Interviewer: Which surface of the target does this nanobody cover? The target is a type I restriction enzyme HindI endonuclease subunit-like C-terminal domain-containing protein from Brevundimonas.

Target: MKWAATFLRLAQQAITKDESLDHLTYSGKIRDMLEEHVRATGLTTTVRLRNITDPDFKDDFQTEEKSEEELHEAFVRKAAELKRVTRELVDKNPAQYGRFSERVLEIIRRFEEGQIAAAEGLKDFEDLTGGIDAEAGAHEELGMDERAFAILRIMEPHTSEMDHAALQCVAVEVGNLYAGAQASQPSWFFMDGYKKELRREVRKLLRPLELDDANAVRDEIEDYAVHAYAEGH

Starting nanobody: EVQLLESGGGLVQPGGSLRLSCAASGRTFSGYSMAWFRQAPGKERELVSEIMRGMPPLYADSVKGRFTISRDNSKNTLYLQMNSLKPEDTAVYYCNALSYRRRKIYDYWGQGTLVTVSS

Folding the sequences together gives this model.
């Protein structure tokens, strides 16, 4: 339990001190701990890995009628796949998926330290898979484009009103700004002058919301937009 | 900036119950993972329970079945219902709000509320 609090503190320190856009750096401590656990356990990959949203993958969470060895193999398989999937999701948008990635590492650590059995760990992975699926589909419940919704998620902790119509409208307008930039100037993300202009336009769109730390919000939105709107990224 | 204010602590006999509250101001709880931590005298702060979007609540093994975390979005308030209290539950309880960014973690803490379980 104190590992989770300490782990979060170390991750915060690494992210706060790193000005790079390299998403792997902010989770470097988490990655190092997982790689050490993987090495110590000798994780195997002899079974083909599957997408975590695949119905067959969810059926693998069943623990009844399985031997302890079968449960251990299922745990190893699920851990490897969730680690890969959450790393890719965090790369796109840590505002949506950062906590899910940490939870995968926490479950693995607890299993390797003997705090939970494989069956309990598989149940925890099942819950996590459901949470990831719900987050990935949440934009549909609001009728929002997925990329605009990701921008909304970046802004949420900086406003006094969650899911207010004004916040959603601004997220859509910012998304339209980057979609338009990509359509008219596909090299926009290489062009320092053009990016400065886009940052100015984003700040204008954000201004009525009176967001806390609005420059950091603008910069996080730009980082996301490079991943989401620029082809080849 | 999020400001978190805990309340509801106090002295209670073993086997008793308390309900802790954490009111947030300045911003909504939306976009944050919310948690309760506790720190007993002479010990490190430890996670008690966490509520995060899309997930069932998480509980420390020592409190499973006795404590229940919940939130009321209309009041922007996080709760911890504590039943069957034991002397080892004596601690300062802290509310925490956490959100991730590529370059920064937003990590806010309340000032804490003292819970004492003693006969």
């Amino acid at each position: 339990m104190k590992w989770a609090a300490t782990f979060l503190r170390l991750a915060q320190q690494a992210i706060t001190k790193d000005e790079s856009l390299d998403h792997l750096t902010y989770s470097g401590k988490i990655r190092d701990m997982l790689e050490e656990h993987v090495r110590a356990t000798g994780l195997t990959t002899t079974v083909r890995l599957r997408n975590i949203t695949d119905p067959d993958f969810k059926d693998d969470f069943q623990t009844e009628e399985k031997s302890e060895e079968e449960l251990h193999e299922a745990f190893v398989r699920k851990a490897a796949e969730l680690k890969r999937v959450t790393r890719e999701l965090v790369d796109k948008n840590p505002a949506q998926y950062g906590r899910f990635s940490e939870r995968v590492l926490e479950i693995i650590r607890r299993f390797e330290e003997g705090q939970i059995a494989a069956a309990e760990g598989l149940k925890d992975f099942e819950d996590l898979t459901g949470g990831i699926d719900a987050e990935a589909g949440a934009h549909e419940e609001l009728g929002m484009d997925e990329r605009a919704f990701a921008i909304l998620r970046i802004m949420e902790p900086h406003t006094s009103e969650m899911d207010h119509a004004a916040l959603q409208c601004v997220a859509v307008e910012v998304g339209n700004l980057y979609a338009g930039a990509q359509a008219s100037q596909p090299s926009w993300f290489f062009m320092d002058g053009y990016k400065k202009e886009l940052r100015r336009e984003v700040r204008k769109l954000l201004r009525p919301l009176e967001l806390d730390d609005a420059n950091a919000v603008r910069d996080e939105i730009e980082d996301y937009a490079v991943h989401a709107y620029a082809e080849g990224h | 900036e999020v400001q978190l204010l805990e309340s509801g602590g106090g002295l209670v006999q073993p086997g008793g119950s308390l309900r802790l509250s954490c009111a947030a101001s300045g911003r909504t709880f939306s976009g944050y993972s919310m948690a309760w931590f506790r720190q007993a005298p002479g010990k490190e702060r430890e996670l008690v329970s966490e509520i995060m979007r899309g997930m069932p609540p998480l509980y420390a093994d020592s409190v499973k079945g006795r404590f229940t975390i919940s939130r009321d979005n209309s009041k922007n308030t996080l709760y911890l219902q504590m039943n069957s209290l034991k002397p080892e539950d004596t601690a300062v309880y802290y509310c925490n709000a956490l959100s991730y960014r590529r370059r920064k973690i937003y990590d806010y803490w309340g000032q804490g509320t003292l819970v004492t379980v003693s006969s």

Designer: A largely helical, charged surface that includes the loop following target P157. All structures and outcomes here are computed rather than measured, and real binding may differ. Numbering runs sequentially along each chain, not by an antibody scheme.

Interviewer: In the binder's CDR3, S99 rests on target P157. How would you classify S99R?

Designer: As strongly affinity-reducing in the prediction, with no reliable pose. Arginine is probably too bulky here.

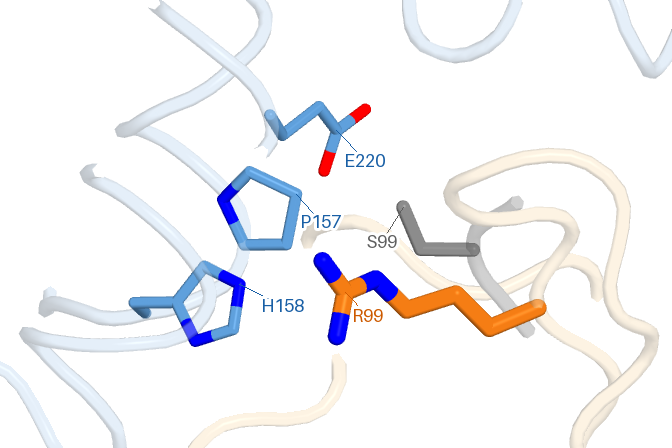
S99R near target P157, H158 and E220, with the old side chain gray, the new one orange and target residues blue. In every panel, a dashed line is a polar contact in that particular model; the text counts only contacts that most of the models share.

Interviewer: Binder R53 pairs with target E156, Y106 contacts target H158 and D213, and Y108 has no steady partner. Should I expect R53L, Y106N and Y108F to boost binding?

Designer: No, expect a steep decline. The binder cannot be placed with confidence. Lost polar contacts may contribute, but no edit is isolated.

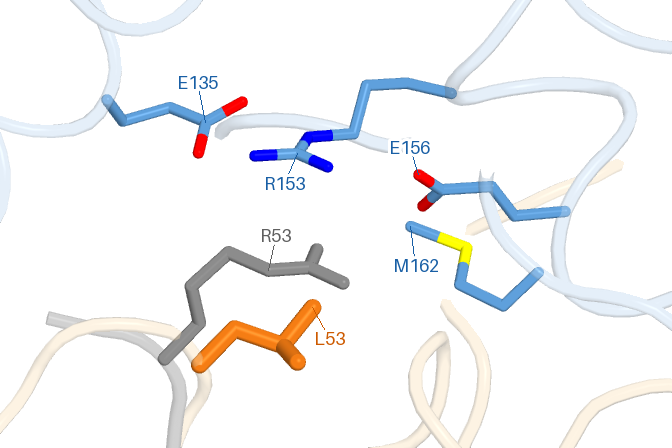
R53L overlaid on the incumbent's pose, near target E135, R153 and E156.

Interviewer: In CDR2, E50 forms salt bridges with target R99 and R103, while binder I105 and D107 lack steady contacts. Would E50D, I105T and D107A be an upgrade?

Designer: No, a large predicted downgrade, without a dependable pose. The shorter aspartate might struggle to reach both arginines, though the other edits could matter too.

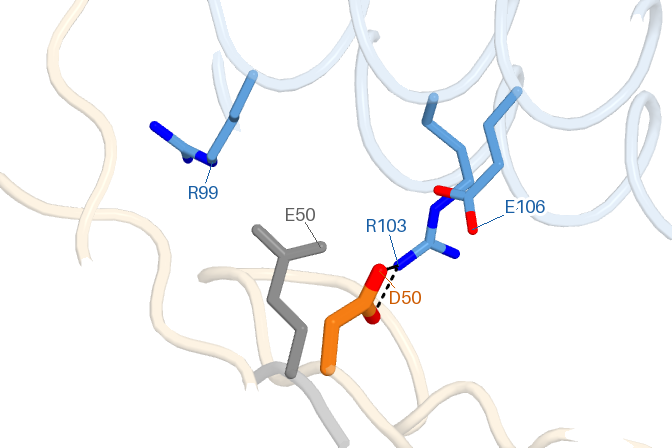
E50D beside target R99, R103 and E106.

Interviewer: In CDR1, Y32 lies against target P157 and hydrogen-bonds to its backbone. Can Y32H out-bind the incumbent?

Designer: No, it is predicted to fall far short, and no clear pose emerges. Histidine probably cannot reproduce the reach of tyrosine's hydroxyl.

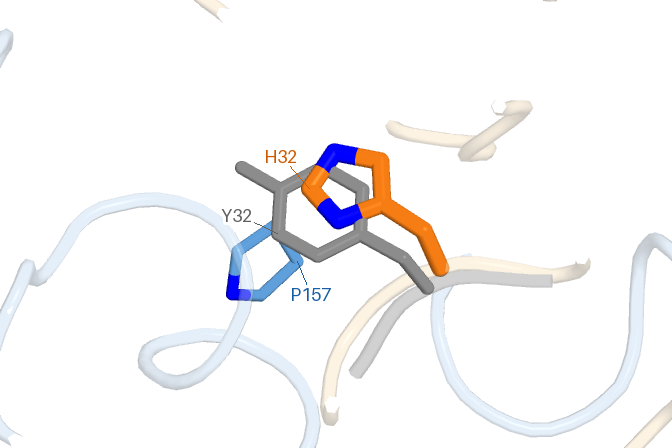
Y32H beside target P157.

Interviewer: Back to binder S99, against target P157. How would you classify S99A?

Designer: As affinity-enhancing in the prediction, so it becomes the incumbent. Alanine keeps that contact. Given the arginine result, a small nonpolar group seems to suit the proline ring.

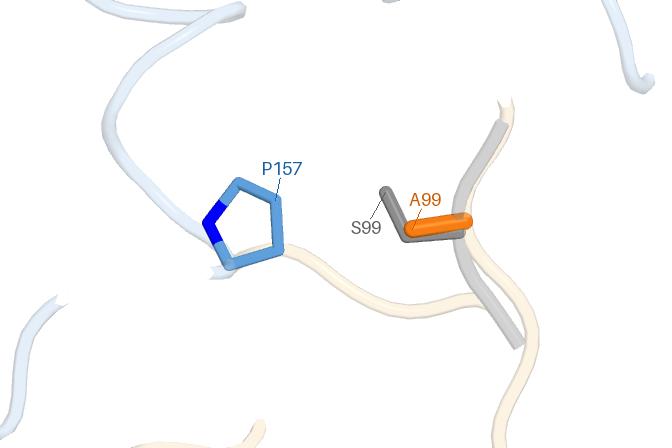
S99A beside target P157.

Interviewer: Binder R27 pairs with target D212, Y100 contacts target G98, R99 and E102, and binder R103 pairs with target D223. Should R27K, Y100V and R103H boost binding?

Designer: No, expect a decline. Lysine touches target H158 through S160 and D212, valine meets target F7, and histidine hydrogen-bonds to target D223. Losing the salt bridges and tyrosine's hydrogen bond to target E102 may together explain it.

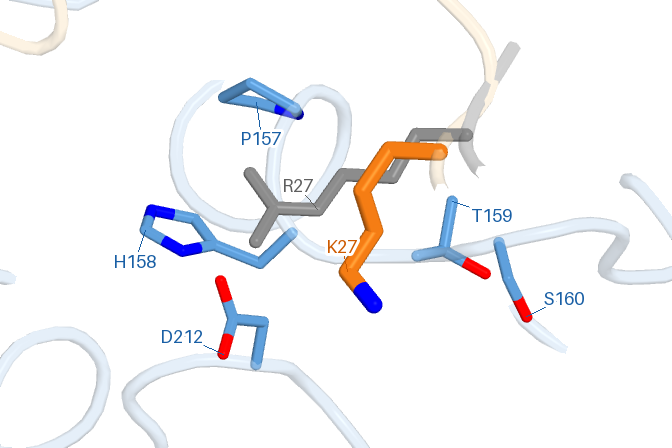
R27K near target H158, T159, S160 and D212.

Interviewer: Binder Y32 holds target P157, E50 pairs with target R99 and R103, and R101 hydrogen-bonds to target I154 and H158. Suppose someone swaps in Y32L, E50Y and R101Y. An upgrade?

Designer: No, a major predicted downgrade, with the pose unresolved. Removing a hydroxyl and two charges plausibly weakens anchors in all three CDRs.

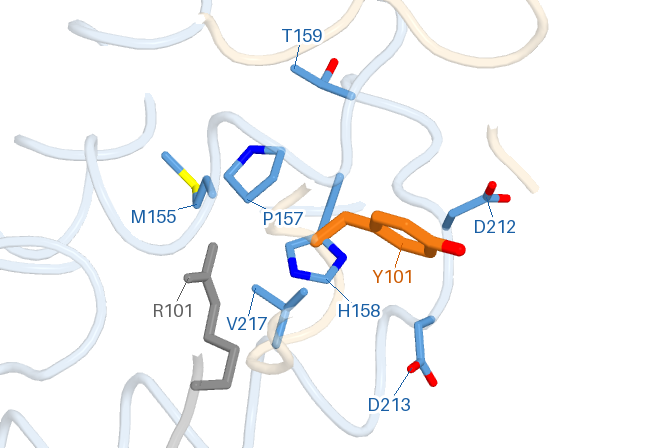
R101Y overlaid on the incumbent's pose, near target P157, H158 and D213.

Interviewer: Binder R27 pairs with target D212, R53 with target E156, and R101 contacts target I154, P157, H158 and E220. Can a design with R27K, R53E and R101T out-bind the incumbent?

Designer: No, its predicted binding falls far short. Lysine keeps contact without the salt bridge, glutamate only grazes target R99 and R153, and threonine hydrogen-bonds to target E220. Binder E50 also loses its bridge to target R99, so lost charge pairing is a likely cause.

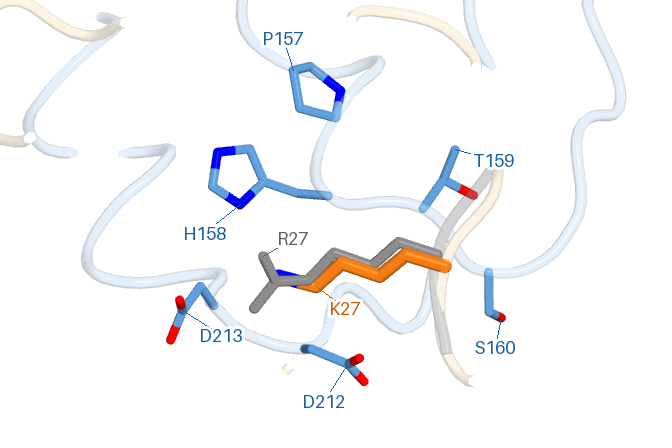
R27K, with the old binder overlaid on the new pose, near target H158, T159 and D212.

Interviewer: Binder Y32 and R101 both touch target P157, while M55 in CDR2 sits against target F100, D127 and L128. How would you classify Y32H, M55F and R101W together?

Designer: As strongly affinity-reducing in the prediction, with no trustworthy pose. Y32H is damaging alone, so this says little about the two larger rings.

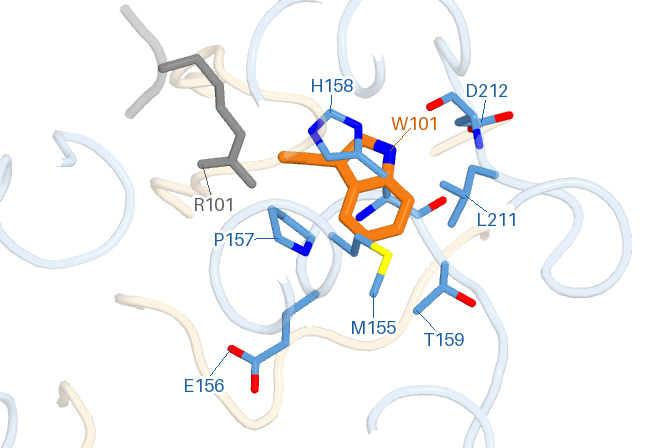
R101W overlaid on the incumbent's pose, near target P157, H158 and D212.

Interviewer: Binder M52 touches target R99 and F100, R102 hydrogen-bonds to the backbone of target D91 and K92, and Y106 contacts target H158 and D213. Should I expect a boost from M52K, R102H and Y106H?

Designer: No, expect a sharp drop. The placement is uncertain. Target R99 might repel the lysine, and the histidines may be too short to preserve the hydrogen bonds.

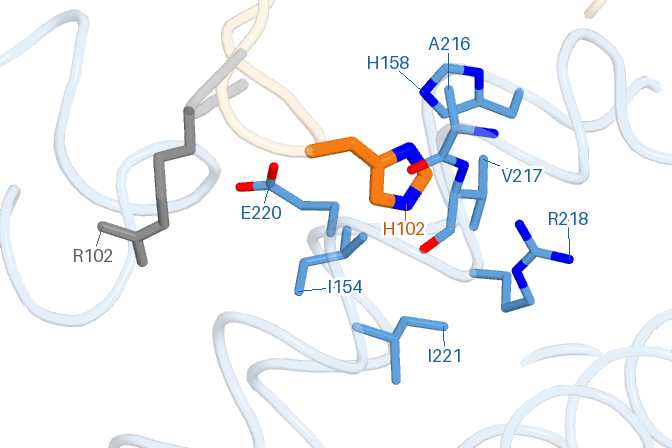
R102H overlaid on the incumbent's pose, near target I154, H158 and E220.

Interviewer: Binder L58 touches target R103, Y100 hydrogen-bonds to target E102, and R101 to target I154 and H158. Would L58F, Y100H and R101G be an upgrade?

Designer: Yes, a predicted upgrade, and all three carry forward. Histidine keeps the bond to target E102 and adds contact with target P94. Phenylalanine and glycine make only glancing contacts, while binder R53 gains a salt bridge to target E135 and binder K104 and Y106 lose their bonds to target D213. Glycine may let CDR3 settle differently, but the contacts alone don't explain the gain.

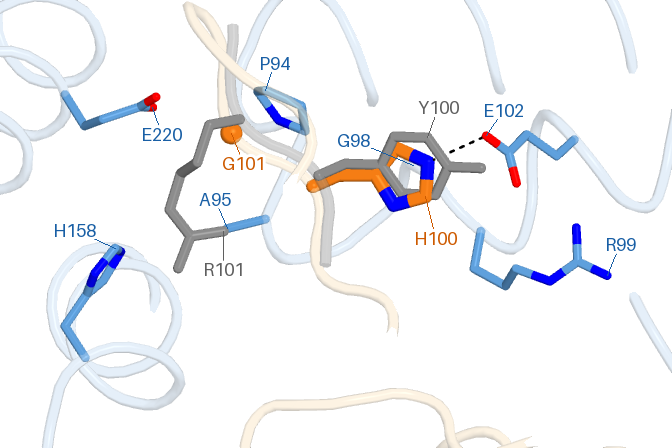
Y100H and R101G near target P94, R99, E102 and E220.

Interviewer: Binder R102 contacts target D91, K92, P94, E220 and D223, while binder F29 and K104 have no steady partners. Can a design with F29I, R102Y and K104Q out-bind the incumbent?

Designer: Yes, it is predicted to, and it takes over with a shifted pose. Tyrosine hydrogen-bonds to target H23 and nestles among target residues including P94, I154 and Y224. Glutamine meets target E19 and S20, with backbone hydrogen bonds to target Y26 and E220. Isoleucine makes no steady contact. The ring seems to suit a partly nonpolar pocket, though the credit belongs to the set.

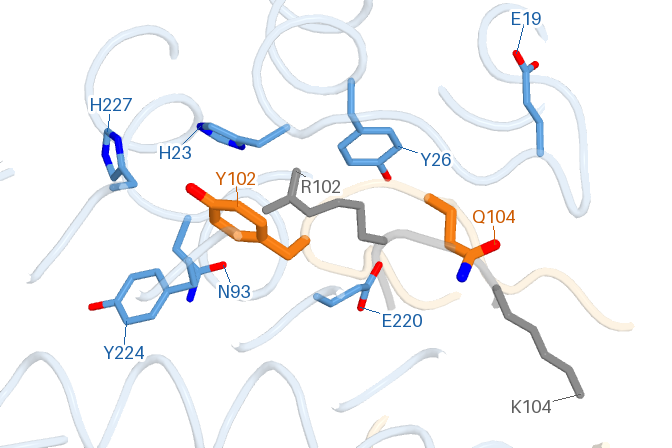
R102Y and K104Q near target E19, H23, Y26, E220 and Y224.

Interviewer: Binder E50 now bridges target R9, R99 and R103. Binder N96 hydrogen-bonds to target R9 and Q12, and binder R103 engages target S20, L21 and D223. How would you classify E50D, N96Y and R103W?

Designer: As affinity-reducing in the prediction. Aspartate bridges only target R103, tyrosine trades the hydrogen bonds for contact with target F7, and tryptophan hydrogen-bonds to target D223 without a salt bridge. The new packing apparently fails to repay those polar losses.

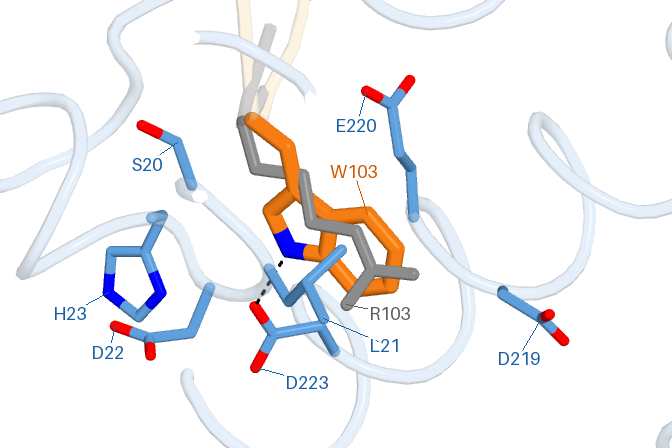
R103W near target L21, D22, H23, E220 and D223.

Interviewer: Binder N96 bonds to target R9 and Q12, Y102 occupies the pocket by target H23, and Q104 touches target E19 and S20. Should N96F, Y102S and Q104W boost binding?

Designer: No, expect a decline. The pose shifts, phenylalanine finds no steady partner, and tryptophan merely brushes target E220. Serine hydrogen-bonds to target E220 and D223 but probably leaves the pocket underfilled.

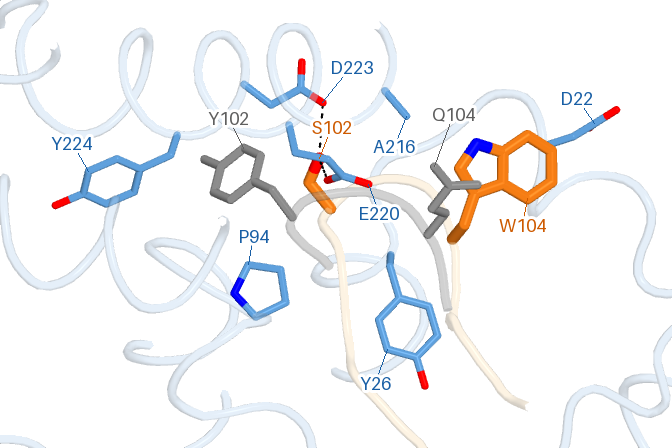
Y102S and Q104W near target Y26, E220, D223 and Y224.

Interviewer: Binder H100 hydrogen-bonds to target Y26 and E102. Suppose H100Y restores the tyrosine. Is that an upgrade?

Designer: No, more of a wash in predicted binding, so histidine stays. Tyrosine keeps the bond to target E102, loses the one to target Y26 and adds contact with target P94. Either polar ring seems to serve.

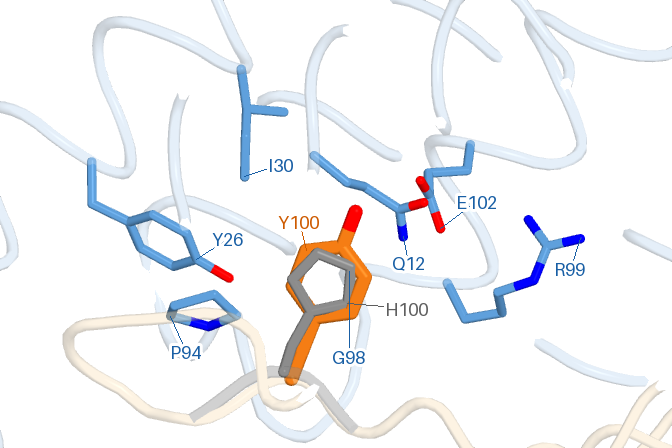
H100Y near target Y26, P94, R99 and E102.

Interviewer: Binder Y32 bonds to target P157, G54 skims target D127 and G131, and L98 rests on target R9 and Q12. Can a design with Y32V, G54Q and L98D out-bind the incumbent?

Designer: No, it is expected to fall far short. In a shifted pose, glutamine gains a hydrogen bond to target E135, but valine touches target P157 without one, and aspartate sits near target E102. That lost bond and the charge repulsion probably outweigh the gain.

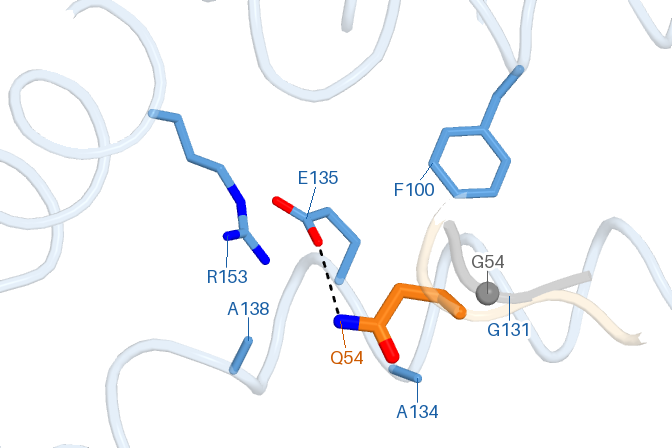
G54Q near target F100, G131, A134 and E135.

Interviewer: Binder S33 lightly touches target R9 and R99, E50 bridges the target's arginine cluster, and Y102 sits by target H23 and Y224. How would you classify S33P, E50A and Y102E?

Designer: As strongly affinity-reducing in the prediction, with no settled pose. Alanine cannot form salt bridges, target E220 and D223 may repel glutamate, and proline could distort CDR1.

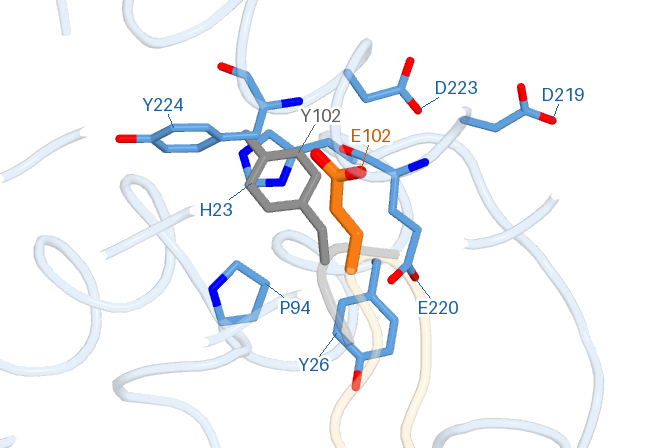
Y102E overlaid on the incumbent's pose, near target H23, E220, D223 and Y224.

Interviewer: Which design is best overall?

Designer: The one carrying F29I, L58F, S99A, Y100H, R101G, R102Y and K104Q. Its predicted binding is far better than the starting design's, and its interface is modelled with confidence.

Final nanobody: EVQLLESGGGLVQPGGSLRLSCAASGRTISGYSMAWFRQAPGKERELVSEIMRGMPPFYADSVKGRFTISRDNSKNTLYLQMNSLKPEDTAVYYCNALAHGYRQIYDYWGQGTLVTVSS

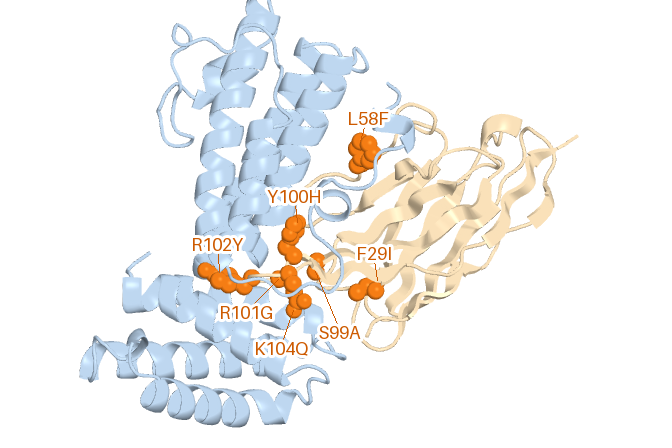
The final complex, with the target pale blue, the binder pale orange and side chains that differ from the start as orange spheres.

Interviewer: What does this target want from a binder?

Designer: The predictions favor tyrosine at binder position 32 and a small side chain, alanine, at 99, both against target P157. Binder position 100 accepts histidine or tyrosine, bonding to target E102. Single edits support those choices.

Combined edits give more tentative support to binder E50 facing the target's arginines, flexible G101, and aromatic Y102 in the pocket by target H23 and Y224. They also favor arginines at binder positions 27, 53 and 103 opposite target acids, and polar N96 and Q104.

The predictions discourage bulk at binder position 99 and losing the hydroxyl at 32. Less certainly, they discourage shortening or neutralizing binder E50, replacing binder N96 with an aromatic ring, and putting acids at binder positions 98 or 102, where the target is already negatively charged.